Mutations in a nanobody directed at a Lactobacillus crispatus phage protein

The target was a phage protein from Lactobacillus crispatus, or possibly one domain of it.

Target sequence: MTKLKYYEASADNDNFAVVEATSPGQAKYKYIQGDVVPFFEGYDNSDCEFTEVRVRRLKKLDNFEPNDTFNILKTLITQYSWTFSDGFCELDDSSYSDESLRHYLEYGDVDFQED

Starting nanobody sequence: QVQLQESGGGLVQAGGSLRLSCAASGGTDDIRSMAWFRQAPGKAREFAAGISWRNGRTDYEDSVKGRFTISRDNAKNTMYLQMNSLKPEDTAVYYCAAAVRPYVSPGEPLVRYDYWGKGTQVTVSS

The two are predicted to dock like this:
Amino acid sequence: MTKLKYYEASADNDNFAVVEATSPGQAKYKYIQGDVVPFFEGYDNSDCEFTEVRVRRLKKLDNFEPNDTFNILKTLITQYSWTFSDGFCELDDSSYSDESLRHYLEYGDVDFQED
Amino acid sequence: QVQLQESGGGLVQAGGSLRLSCAASGGTDDIRSMAWFRQAPGKAREFAAGISWRNGRTDYEDSVKGRFTISRDNAKNTMYLQMNSLKPEDTAVYYCAAAVRPYVSPGEPLVRYDYWGKGTQVTVSS
Repeated sequence: MTKLKYYEASADNDNFAVVEATSPGQAKYKYIQGDVVPFFEGYDNSDCEFTEVRVRRLKKLDNFEPNDTFNILKTLITQYSWTFSDGFCELDDSSYSDESLRHYLEYGDVDFQED
Repeated sequence: QVQLQESGGGLVQAGGSLRLSCAASGGTDDIRSMAWFRQAPGKAREFAAGISWRNGRTDYEDSVKGRFTISRDNAKNTMYLQMNSLKPEDTAVYYCAAAVRPYVSPGEPLVRYDYWGKGTQVTVSS
């Protein structure tokens, strides 16, 4: 039985997204169509050529549903070295806590301050 | 969806001051941060100053720090850039930019601005 898999997708080492797909080829196609994991929706990648898209398998996401935003982002940050930025503050593996990610998801910024 | 309109540019002598404004309209509830960029003739567009729309934190490029002050009026959806002690090298087209989502990437993050104004010319003469 074939299960869906997750891929990191990008063009020109930019416009990174996560795509749920059965193969690297499908991941590239979905990326170009904007059919990405919900958190990454909203970027227009339709002008990318298929050969410009790079994909990388993200096996550590396989246990999550595409809309499990918290666990997907946590895994990207803590296990794949992804960084979230609002232009002023960053959330990365060295600064990560569950509380900081919850703050980001609720308020839309990464400026988590201890009281 | 977000439209940005700059104003306040013009000609000024070195040592003078100008205040730029950027009024935002449209889907402004989504704005997370705004920034001023500038592009001198023959140069790449560069970041000058930025402000978080939610908490008011600011950041400045080293060449303008101490001379430029960015501020916001969230009730009017307007960002300002107070430019003091202007130098001829500050001559550029100044662009307003707005980000409606944080940037997420592997490795070092790059802030992406989703909406841009058309720019306003600032000319500083000696």

The site lay mostly on target loops, notably D14 to F16, S81 to E90 and G108 to D111, which mix aromatic and acidic side chains. All three of the binder's complementarity-determining regions (CDRs) reached it. Nanobody residues are numbered sequentially along the chain, not by an antibody scheme. Every structure and outcome described here was computed, and none was measured in an experiment. Each trial mutated the best design so far and was compared with it.

Trial 1. The interaction made by the P102->A, V104->T variant was predicted to lose strength against the starting design. In CDR3, P102 had rested on target Y104, and binder V104 among target F39, F40, W82 and F84. The variant could not be placed reliably. Threonine's hydroxyl may have suited that aromatic cluster poorly, although the two mutations were not separated.

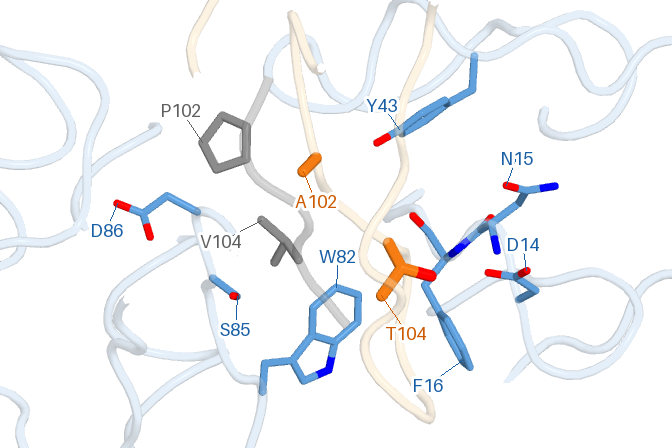
P102->A and V104->T laid onto the earlier pose near target F16, W82 and S85, with old side chains gray, new ones orange and target residues blue. Throughout, dashed lines are the polar contacts of just the one model drawn; the text follows the consensus of the predictions, so the two can differ.

Trial 2. Together, R32->Y, N55->G and R112->T had essentially no effect on predicted binding and were not kept. In CDR1, Y32 preserved arginine's packing and hydrogen bond with target G108 and also reached D86. In CDR2, G55 lost the hydrogen bond to target D111, while T112 in CDR3 gave up a salt bridge to target D14 and a hydrogen bond to N15. Gains and losses may have cancelled.

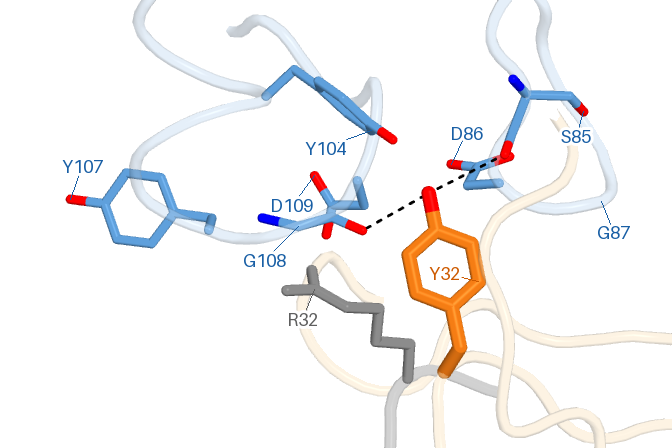
R32->Y beside target D86, Y107 and G108.

Trial 3. On this prediction, P109->L would make binding weaker. The CDR3 proline had lain against target T83, S85 and E90, whereas the leucine variant had no dependable pose. Proline restricts the backbone, so its ring may have held the loop in shape.

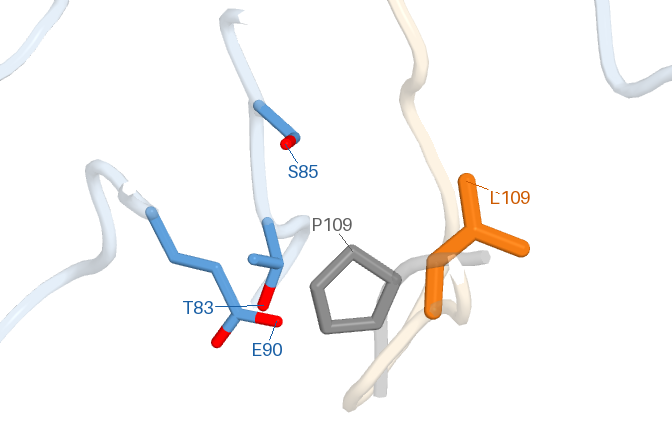
P109->L near target T83, S85 and E90.

Trial 4. The S105->L, P109->Y variant was expected to leave the binder less able to bind the target. In CDR3, S105 had touched target F16 and formed a backbone hydrogen bond with T83. No trustworthy pose emerged, and losing the proline again might alone explain the result.

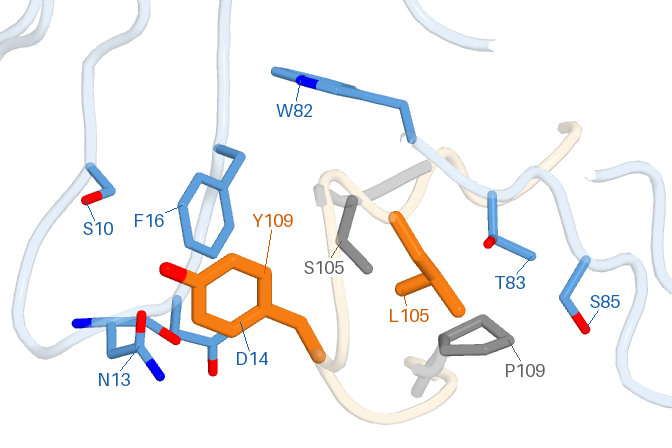
S105->L and P109->Y laid onto the earlier pose near target F16, T83 and S85.

Trial 5. With S33->Q and I51->D, the modelled interaction lost strength. S33 in CDR1 had packed against target F88, which I51 in CDR2 only grazed. The variant's placement was uncertain. Position 51 usually faces a nanobody's core, where a charge could disturb the fold, but the longer glutamine may also have fitted badly.

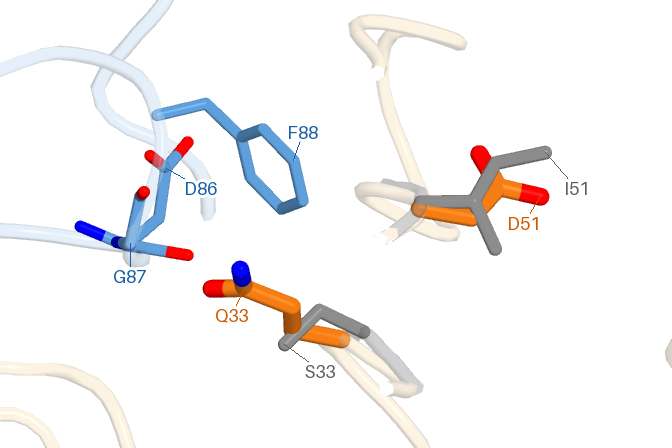
S33->Q and I51->D laid onto the earlier pose near target D86, G87 and F88.

Trial 6. The CDR3 pair S105->V and P106->W was computed to be unfavorable. P106 had nestled against target F16 and W82, beside the backbone bond from S105 to target T83. No convincing pose was obtained, perhaps because a branched valine and a bulky tryptophan distorted this closely fitted stretch.

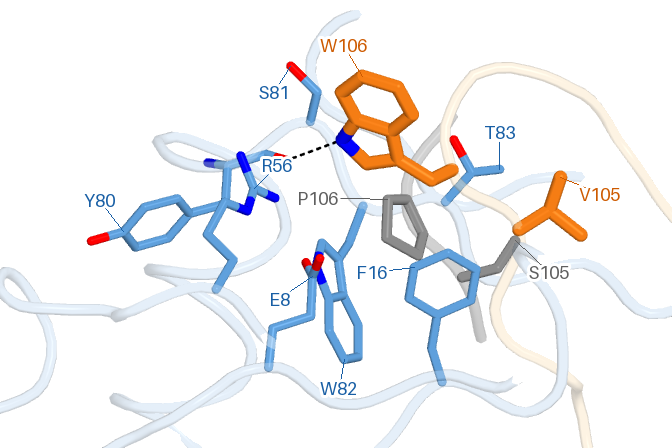
S105->V and P106->W near target F16, W82 and T83.

Trial 7. R54->Y would, by prediction, make binding no different, and it was not retained. The CDR2 arginine had hydrogen-bonded to the backbone of target Y107, which tyrosine merely brushed. Binder N55 gained a hydrogen bond to target D109, possibly compensating.

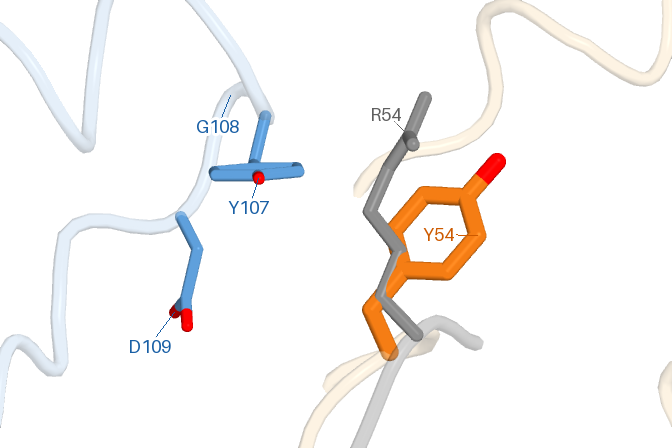
R54->Y near target Y107, G108 and D109.

Trial 8. The S33->T, V104->G variant was predicted to be better able to bind the target and became the best design so far. T33 stayed against target F88 and added a hydrogen bond to the D86 backbone. G104 surrendered most of valine's aromatic contacts, while binder P106 gained packing on target E8. Glycine may have let CDR3 settle more comfortably, but neither mutation could be credited alone.

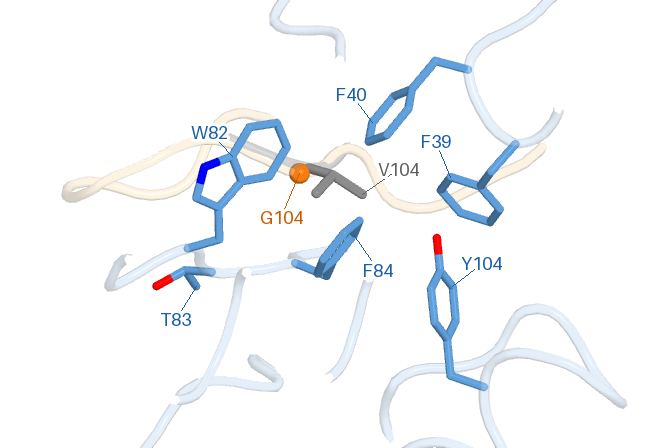
V104->G near target F39, F40, W82 and F84.

Trial 9. The predicted interaction of the G50->V, G104->D variant lost much strength. Both glycines had made only glancing contact, G50 in CDR2 with target F88, and G104 with target F16, W82, T83 and F84. The variant lacked a reliable pose. Valine may have crowded F88, and aspartate would be costly to bury among aromatic rings.

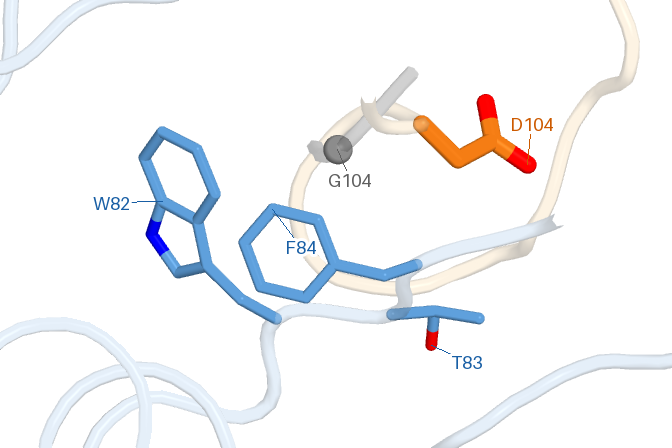
G104->D near target W82, T83 and F84.

Trial 10. R32->Y, A99->I and P102->I were jointly favorable in the prediction and were carried forward. Y32 packed against target G108, which arginine had by then only skimmed. In CDR3, I99 lightly touched target D86 and G87, where alanine had made no lasting contact. I102 kept target D86 and Y104 and exchanged G108 and V110 for F84 and S85. Better nonpolar packing plausibly outweighed the loss of a backbone hydrogen bond between binder Y103 and target S85.

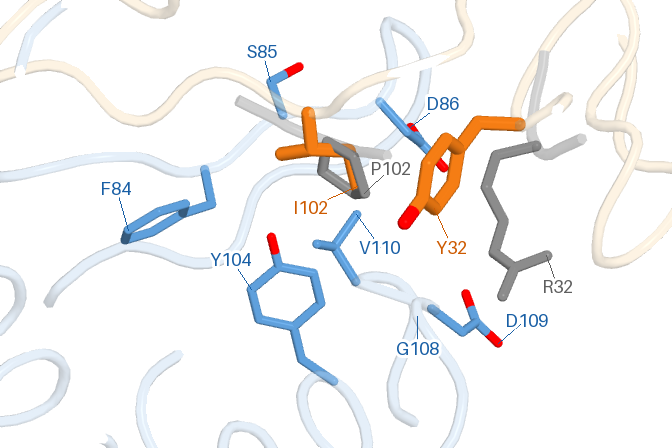
R32->Y and P102->I near target F84, D86, Y104 and G108.

Trial 11. On this prediction, T58->E with I99->T would weaken binding. Position 58 in CDR2 remained at the fringe of target F88. T99 lost isoleucine's light contacts, and binder R101 lost its hydrogen bond to the backbone of target E41. Added negative charge may also have been unwelcome near an acidic surface.

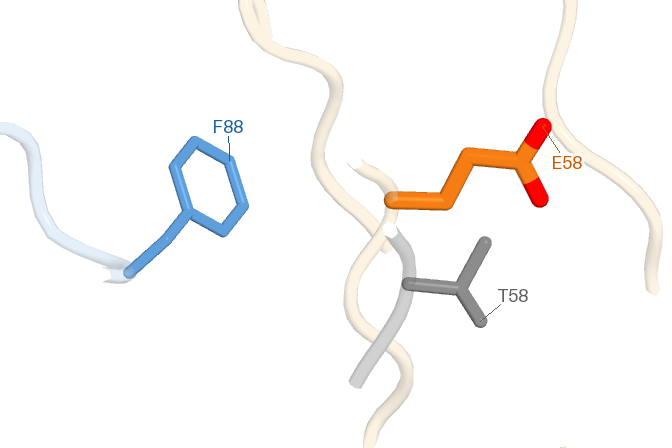
T58->E near target F88.

Trial 12. V111->L was expected to leave the binder better able to bind, and it joined the best design so far. Valine in CDR3 had contacted target G87, whereas leucine reached both G87 and S85. Binder P109 also gained contact with S85. The extra carbon apparently filled space along this target loop.

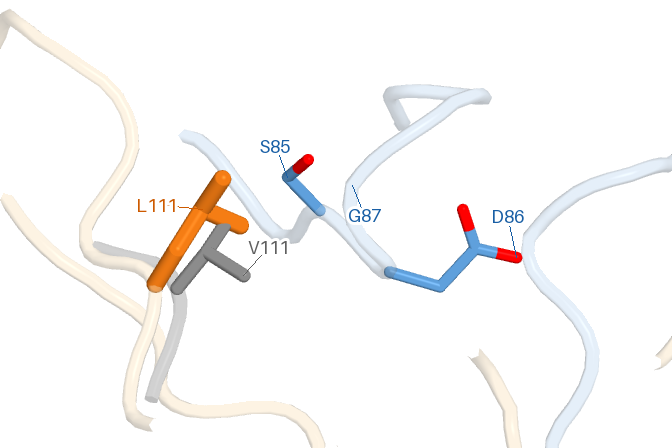
V111->L beside target S85, D86 and G87.

Trial 13. The modelled interaction of the I99->Y variant lost a great deal of strength. Tyrosine pressed against target D86 and G87, where isoleucine had only grazed D86, and binder L111 lost contact with target S85. The ring was probably too large, disturbing neighboring packing despite its own added contacts.

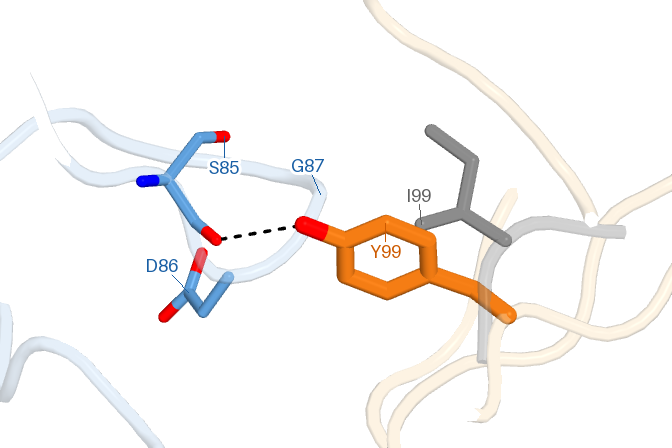
I99->Y beside target S85, D86 and G87.

Trial 14. R101->L with S105->H was predicted to be unfavorable. In CDR3, L101 lost arginine's faint contacts with target G42 and Y43, while H105 preserved serine's contacts with target F16 and T83. Binder Y32 shifted from target D86 toward Y107 and D109, and I102 gained a backbone hydrogen bond to target Y104. These contacts did not clearly explain the decline.

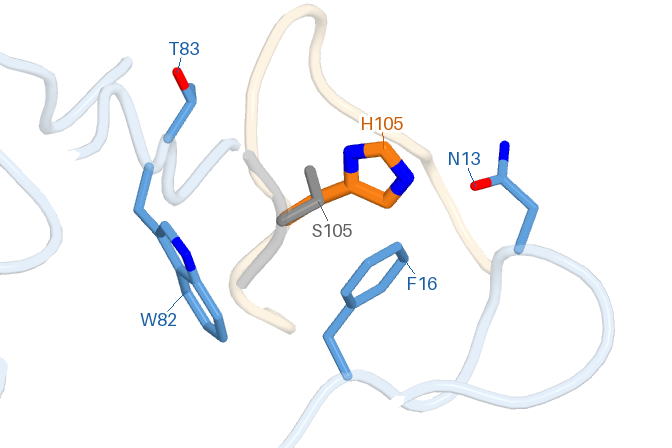
S105->H near target F16, W82 and T83.

Trial 15. S52->Y with I99->R would make predicted binding much weaker. Y52 in CDR2 kept serine's contact with target F88 and added D86, whose backbone R99 also hydrogen-bonded. Binder R57 gained a salt bridge to target D111 but left F88, and Y32 lost its hydrogen bond to target G108. Two large side chains converging on D86 may have displaced their neighbors.

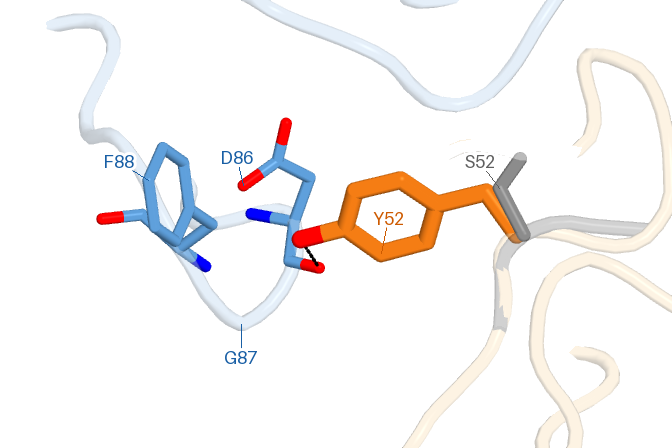
S52->Y near target D86, G87 and F88, with the old binder laid onto the new pose.

Trial 16. The T33->Y, S105->H, L111->P variant was computed to be far less able to bind. Y33 lost threonine's hydrogen bond to target D86 and scarcely met F88. H105 again kept serine's contacts, while P111 traded target S85 for D86. Binder S52 and R57 left F88, and Y32 lost its hydrogen bond to target G108. New contacts, including binder F47 on F88 and a salt bridge from R57 to D86, evidently did not compensate.

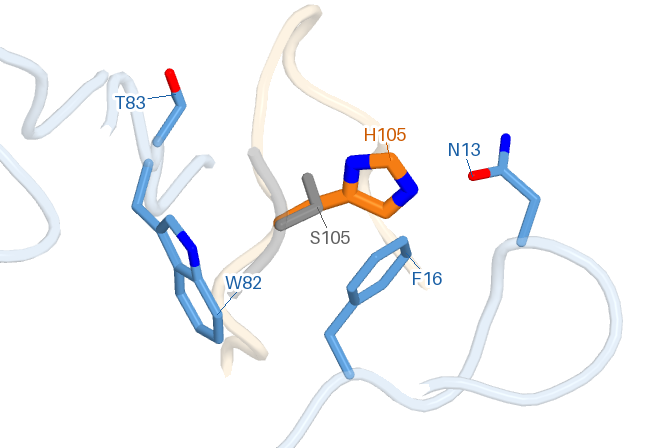
S105->H near target F16, W82 and T83.

The best design overall came from trial 12 and carried R32->Y, S33->T, A99->I, P102->I, V104->G and V111->L. Its interface was modelled with confidence, and its predicted binding was far better than that of the starting design.

Final nanobody sequence: QVQLQESGGGLVQAGGSLRLSCAASGGTDDIYTMAWFRQAPGKAREFAAGISWRNGRTDYEDSVKGRFTISRDNAKNTMYLQMNSLKPEDTAVYYCAAIVRIYGSPGEPLLRYDYWGKGTQVTVSS

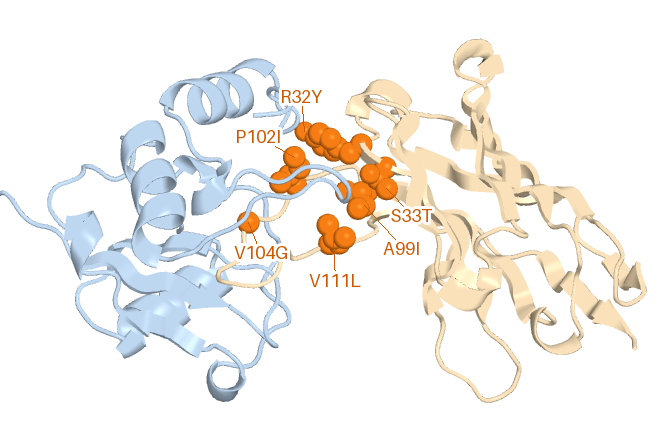
The final complex, with the target pale blue, the binder pale orange and side chains that differ from the start as orange spheres.

The predictions favored a close fit along target S81 to F88. Binder S105 and G107 paired with that backbone, flanked by P106 and P109, while T33, S52, R57 and D59 gathered around target F88. Medium aliphatic side chains suited binder positions 99, 102 and 111, alongside glycine at 104 and tyrosine at 32, though only leucine at 111 was tested alone. At the edges, binder R54, N55 and R112 met target D109, D111 and D14, but replacing them left predicted binding about unchanged.

The predictions disfavored replacing binder P109 or putting tyrosine at 99. With less certainty, because the mutations came in combination, they also disfavored larger residues at 33, 50, 52, 105 and 106, polar ones at 99 and 104, and new acidic side chains. Additional contacts generally did not help when they came at the expense of existing packing on target S85 and F88.